The target is a Fido domain-containing protein from Candidatus Woesearchaeota.

Target sequence: MIFEKKKSIKRLCSIVVQIKKLKLEELCRWYEKHKRKYPPLLLAAVMHNQFEKIHLFQDGNDRVGRLLLNYVLLQHKYPPINIRLKDRGRYYKCLQEYNQKNDIKPTLKFLISQYKKQF

Starting nanobody, numbered sequentially along the chain: QVQLVESVGGLVQPGDSLRLSCAASGPTSSVAGYAWFRQVPGKEREFVSHINRGGRTKYADSVEGRFTISRDSAKRTVYLQMNTLAPEDTAAYYCAAESLQIPFYRDPDNYDSWGQGTLVTVSS

Modelled complex:
Amino acid sequence: MIFEKKKSIKRLCSIVVQIKKLKLEELCRWYEKHKRKYPPLLLAAVMHNQFEKIHLFQDGNDRVGRLLLNYVLLQHKYPPINIRLKDRGRYYKCLQEYNQKNDIKPTLKFLISQYKKQF
Amino acid sequence: QVQLVESVGGLVQPGDSLRLSCAASGPTSSVAGYAWFRQVPGKEREFVSHINRGGRTKYADSVEGRFTISRDSAKRTVYLQMNTLAPEDTAAYYCAAESLQIPFYRDPDNYDSWGQGTLVTVSS
Repeated sequence: MIFEKKKSIKRLCSIVVQIKKLKLEELCRWYEKHKRKYPPLLLAAVMHNQFEKIHLFQDGNDRVGRLLLNYVLLQHKYPPINIRLKDRGRYYKCLQEYNQKNDIKPTLKFLISQYKKQF
Repeated sequence: QVQLVESVGGLVQPGDSLRLSCAASGPTSSVAGYAWFRQVPGKEREFVSHINRGGRTKYADSVEGRFTISRDSAKRTVYLQMNTLAPEDTAAYYCAAESLQIPFYRDPDNYDSWGQGTLVTVSS
């Protein structure tokens, strides 16, 4: 019974990893198709929030999502954004709004406010 | 790839109602949202309505209050109830599906699957 339960958990985890990989591949294809269509800050916000939605788990995923945000910004010759600890509450609220309402506007407004603070 | 087939449209009078359906087949579990678009010859495809997997709906201003999008997961079917039809609603209506739930739901380029379209004519 213990071996069967461990085997079932391993199989379930493998399926979850495959689903996330497929969604990430779709997201990358979407980016390549539309990367010149949208304003760079909006594009970066969408890529970041979509990645975070695919990777809902804590610790490490937040850092990777923020690296993706800055990768997109830099690829489009925008300065990178550093989200300070004091702004983390607003940052997570924006992600929550996106996940619940599919609304990118709170995230976009937050990123604009970060630029105003840093430049 | 999800396949979408719209119901037959029709010729109606101003003020009439018409219900369109869109039958979905294939890997429908991968669909994050469905939408209706419409197109008048010589014009760009126009957003009409969107429904996500959770049932949240969005409408173009021109149809809000008159049109209702809905879905039946058991039948794999999406509906567009069109009430108080006017000549301005005359168009080819298309059902569409998306897999990522990109927030730009009004942009037809963000939809991966499309029906063949069905003509709705409201007499003038």

Every structure and binding effect described here was computed, not measured.

The first variant combined R56Y in CDR2 with I102L in CDR3. R56 had only grazed the target's K101, while I102 lay against its W30 and Q50. Following these mutations, the nanobody was predicted to bind more tightly, and the variant became the template. Y56 rested against K101, and L102 kept the old packing while adding a backbone hydrogen bond to the target's N102. The binder's N52 gained hydrogen bonds to target Q100 and N102, though its N110 lost one to H34. A ring probably suits a neighboring lysine better than another positive charge does, but either mutation could have supplied the gain.

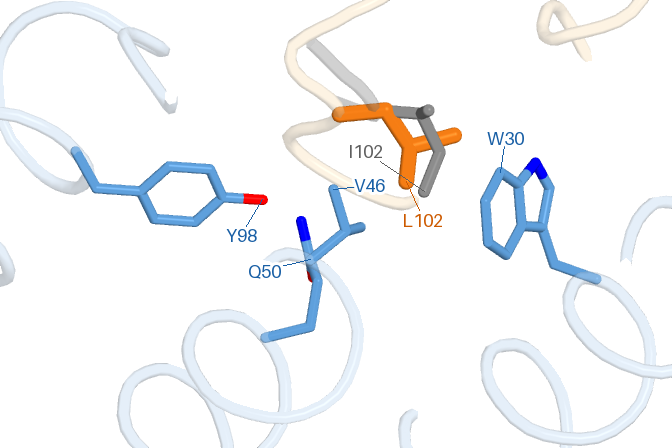
I102L beside target W30, V46, Q50 and Y98, with the old side chain gray, the new one orange and target residues blue. In every panel, a dashed line is a polar contact in that particular model; only those that persist from model to model count as bonds in the text.

Next came L100M, L102T and F104P, all in CDR3. L100 had touched the target's E26, L27 and W30, L102 its W30 and Q50, and F104 its W30, Y38, L42 and V46. This variant's modelled binding was far weaker than the template's. It could not be placed reliably on the target. Changing three hydrophobic residues around W30 at once may have dismantled the core of the interface.

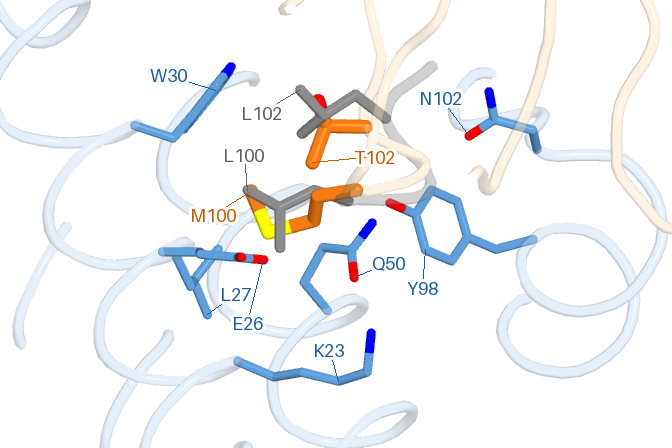
L100M and L102T with target E26, L27, W30 and Q50.

S30E, Y56W and E98D spanned all three CDRs. The backbone of S30 had hydrogen-bonded to the target's K23, Y56 had rested on its K101, and E98 had brushed its N102. The computed verdict was an impaired binder. W56 still met K101, but E30 only skimmed K23 and D98 made no lasting contact. New backbone bonds formed from CDR3 to target Q50 and K53, while the binder's N52 lost its bond to N102. These mixed changes singled out no culprit.

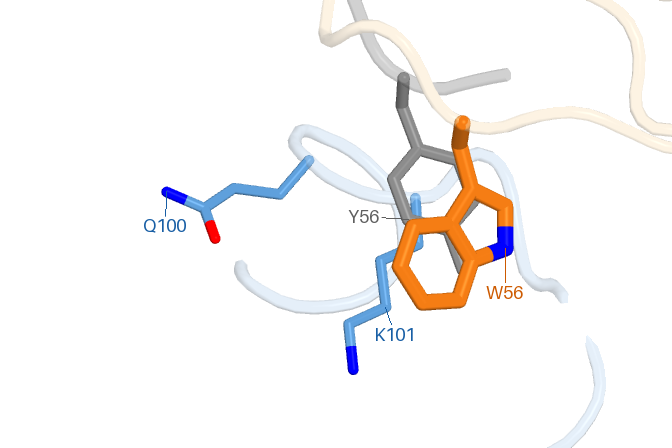
Y56W with target Q100 and K101.

Another variant paired S30I with L100Y, replacing the serine bonded to target K23 and the leucine lying against E26, L27 and W30. It showed a large loss in predicted affinity, and no dependable bound structure emerged. Tyrosine may be too bulky for the leucine's place against the target helix, although S30I could also have contributed.

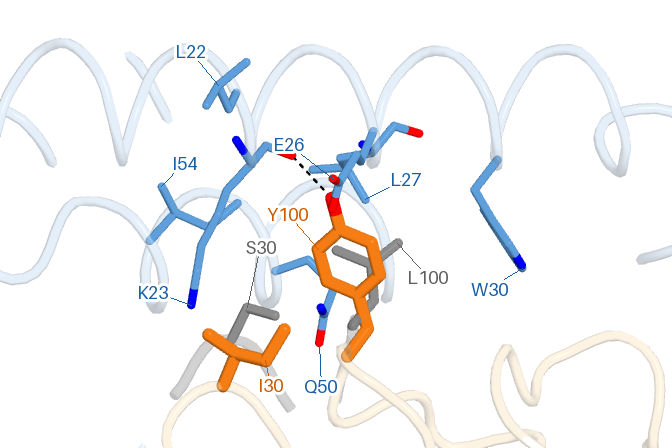
L100Y and S30I with target K23, E26, L27 and W30.

G54N, Q101F and D109A followed. G54, in CDR2, had no lasting contact. Q101 had lain against the target's K53 and N102 amid hydrogen bonds to those residues and to Q50, Y98 and N99, and D109 had formed a salt bridge with target K37. With these mutations, tighter binding was predicted, and all three entered the template. N54 hydrogen-bonded to the backbone of target N99 and Q100. F101 spread across K53, N99 and N102, with its backbone bonded to Q50, Y98 and N102, and the binder's L100 gained a backbone bond to Q50. The broad ring and the new CDR2 bonds plausibly outweighed the salt bridge that A109 gave up.

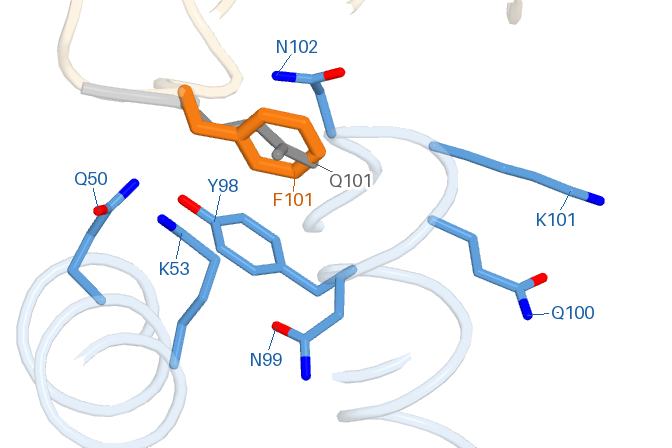
Q101F with target Q50, K53, Y98, N99 and N102.

P103T and A109V changed a proline nestled against the target's V46, Y98 and I104 and an alanine at the fringe of its H34 and K37. Binding was computed to be far weaker than the template's. T103 bonded to the backbone of target N102 and still touched I104, but left V46 and Y98, while V109 remained peripheral. The binder's F101 also slipped off N99. The likelier cause was the loss of proline, which both covers a hydrophobic patch and stiffens the loop.

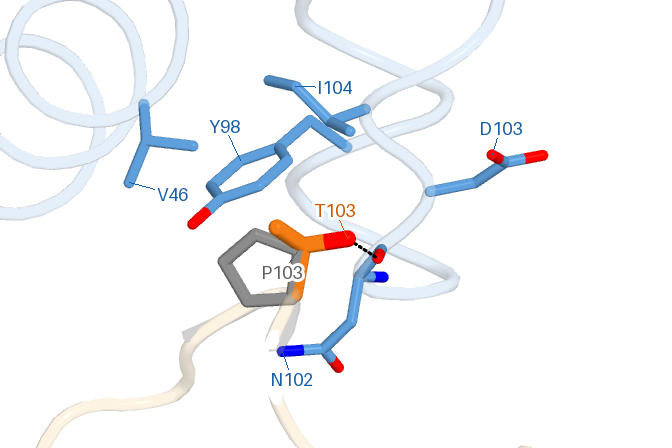
P103T with target V46, Y98, N102 and I104.

L100H was tried with A109T. L100 had lain against target E26 and W30 with its backbone bonded to Q50, and A109 had grazed H34 and K37. The prediction was a poorer binder. T109 stayed as marginal as alanine, whereas H100 only skimmed E26 and Q50, and the binder's neighboring S99 lost its bonds to K23 and E26. A polar ring seems a poor substitute for leucine beside W30.

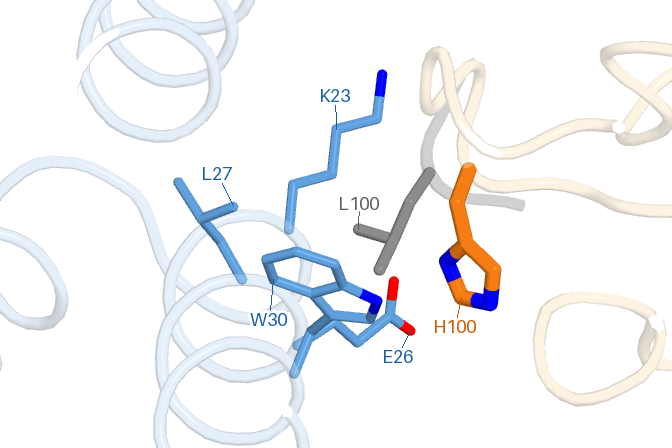
L100H with target K23, E26, L27 and W30.

L100I then altered that same leucine alone, with its contacts to target E26, W30 and Q50. The model gave a large loss in affinity. I100 lay against E26 and L27 but lost both the W30 packing and the Q50 bond, and the binder's S99 lost its backbone bond to K23. Isoleucine matches leucine in size and greasiness but branches next to the backbone, so this position appears to select for shape.

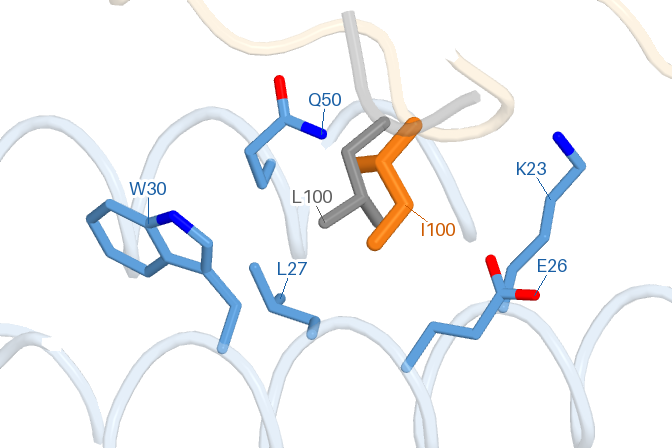
L100I with target E26, L27, W30 and Q50.

S99R and F101L replaced a serine hydrogen-bonded to target K23 and E26 and the ring covering K53, N99 and N102. After these mutations, the nanobody was expected to bind less tightly. R99 formed a salt bridge with E26 but dropped the K23 bond. L101 retained packing only with N102, and its backbone bonded to Q50 and K53 while releasing Y98 and N102. An exposed salt bridge may have been too little to repay the lost aromatic surface.

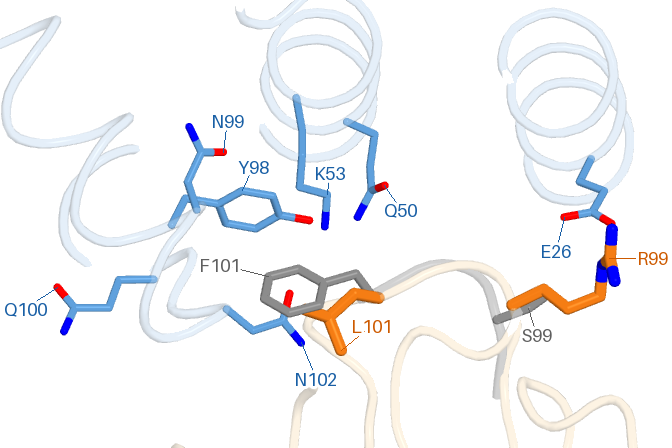
F101L and S99R with target E26, Q50, K53, N99 and N102.

The next variant carried K58N and S99Y. K58, in CDR2, had no persistent contact, and S99 had its bonds to target K23 and E26. Predicted binding was stronger than the template's, so both mutations were kept. N58 just reached the target's K101, Y99 only brushed E26, and the binder's Y105 settled against N102. These contacts hardly explain the gain, though removing a positive charge near K101 might have helped.

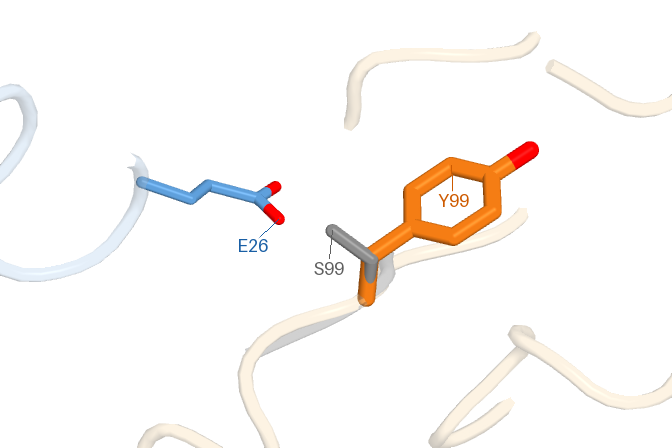
S99Y with target E26.

P103T, F104L and D107T came together in CDR3. P103 had sat against target V46, Y98 and I104, F104 against W30, Y38, L42 and V46, and D107 had paired with K37. The computed verdict was a badly impaired binder, with no trustworthy position on the target. Disturbing adjacent hydrophobic anchors and a salt bridge probably removed too much at once.

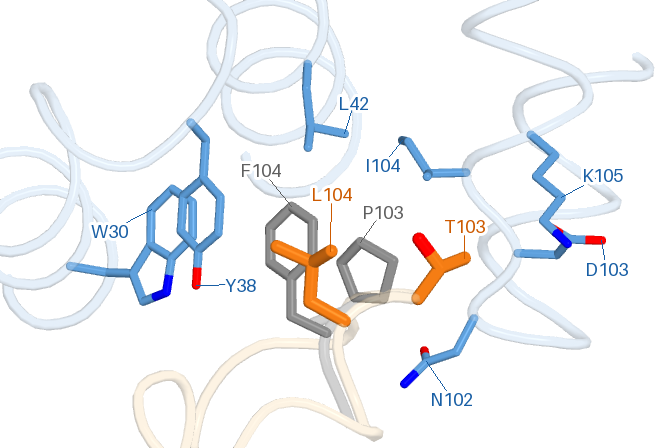
P103T and F104L with target W30, Y38, L42 and I104.

F104L was also paired with N52H, changing the phenylalanine beside target W30 and Y38 and the CDR2 asparagine bonded to target Q100 and N102. This variant showed a steep drop in predicted affinity, and its bound structure was again uncertain. Histidine may not reproduce asparagine's hydrogen-bond geometry, and leucine offers less surface than phenylalanine, but the effects could not be separated.

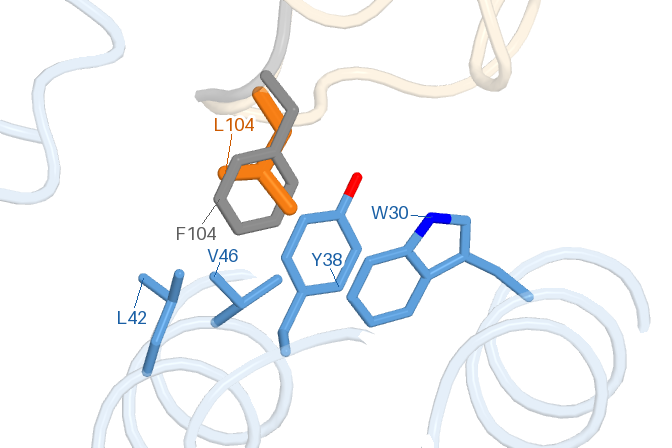
F104L with target W30, Y38, L42 and V46.

Y99K, F104L and N110D altered the tyrosine near target E26, that same phenylalanine, and an asparagine hydrogen-bonded to target W30. Following these mutations, much looser binding was predicted. K99 found no stable partner, D110 bonded to W30 and H34, and L104 touched the same residues as phenylalanine had. However, the binder's L100 and F101 lost backbone bonds to Q50 and N102, respectively. The smaller side chain at 104 may have seated the loop less well, though F104L was never tested alone.

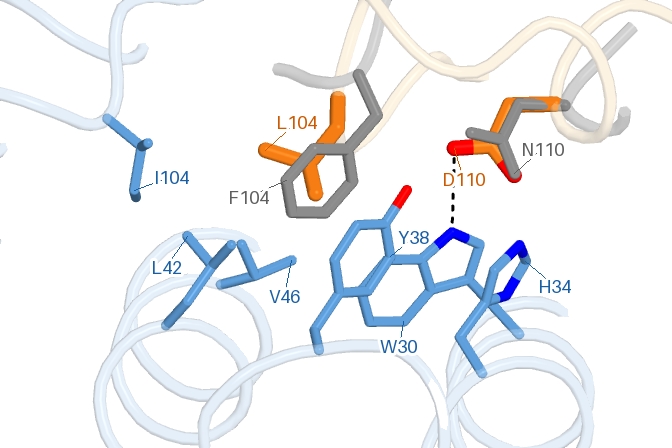
F104L and N110D with target W30, H34, Y38, L42 and V46.

S30D was a single mutation in CDR1, where the serine no longer held any regular contact with the target. Its modelled binding was stronger than the template's, and it was carried forward. D30 made only glancing contact with target K23, so attraction to that lysine is a tentative explanation. Glutamate here had been part of a weaker variant, but its companion mutations could have masked a similar benefit.

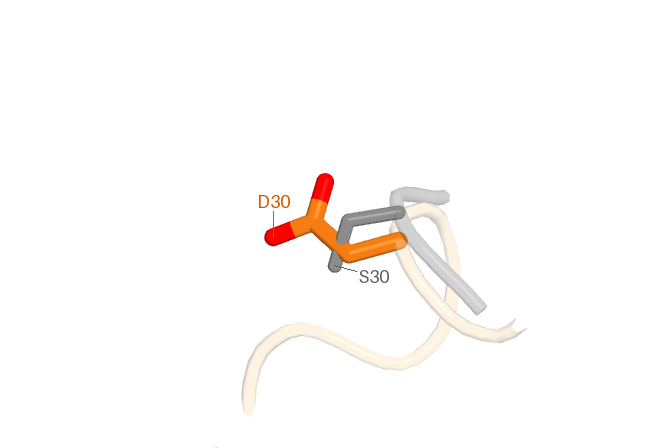
S30D, with no target residue close enough to be drawn.

F101L and L102I changed the ring over target K53, N99 and N102 and restored the original isoleucine where leucine met W30 and Q50. The predicted result was a much poorer binder. I102 kept leucine's contacts and L101 kept the backbone bonds, but its packing shrank to K53. The binder's N52 and Y105 lost touch with target N102, and its L100 with W30. This suggests that the F101 and L102 pair also supports the contacts around it.

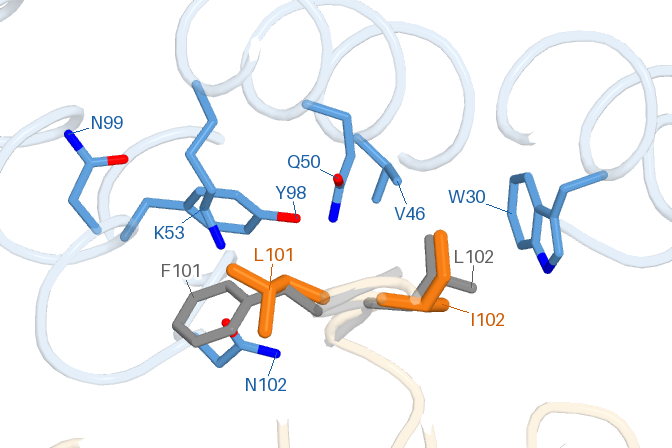
F101L and L102I with target W30, Q50, K53, N99 and N102.

N54M and D107F replaced the asparagine bonded to the backbone of target N99 and Q100 and the aspartate paired with K37. The variant showed a large loss in computed affinity. M54 merely leaned on Q100, and F107 found no lasting contact. Neither hydrophobic side chain could supply the polar interactions it displaced, which likely accounts for the loss.

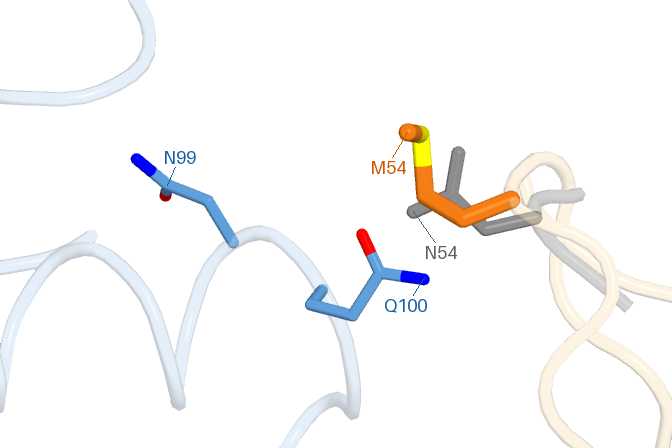
N54M with target N99 and Q100.

The best design overall was the template after S30D, which also carried G54N, R56Y, K58N, S99Y, Q101F, I102L and D109A. It was predicted to bind far better than the starting nanobody, with a confidently modelled interface.

Final sequence: QVQLVESVGGLVQPGDSLRLSCAASGPTSDVAGYAWFRQVPGKEREFVSHINRNGYTNYADSVEGRFTISRDSAKRTVYLQMNTLAPEDTAAYYCAAEYLFLPFYRDPANYDSWGQGTLVTVSS

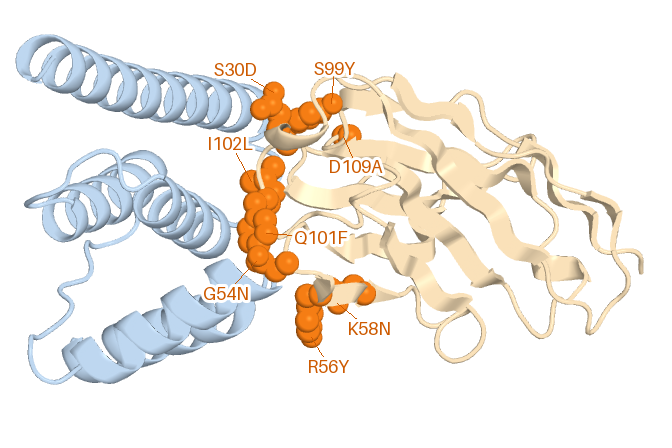
The final complex, with the target pale blue, the binder pale orange and side chains that differ from the start as orange spheres.

For this target, the predictions favor a precisely shaped hydrophobic run in CDR3. The binder's L100 and L102 lie against target W30, F101 covers K53, N99 and N102, P103 meets V46, Y98 and I104, and F104 sits among W30, Y38, L42 and V46. Backbone hydrogen bonds to target Q50, Y98 and N102 hold this run in place. The evidence is most direct for leucine at binder position 100, since the others changed only in combination.

Around that core, the predictions favor asparagines at binder positions 52 and 54 to bond with the target's N99 to N102 stretch, tyrosine at 56 against K101, and aspartates at 107 for K37 and at 30 near K23. Binder positions 58, 99 and 109 appear more forgiving. They argue against reshaping L100, shrinking F101 or F104, replacing P103, or trading the polar contacts at 54 and 107 for hydrophobic bulk, even when the substitute looks conservative or offers a new contact of its own.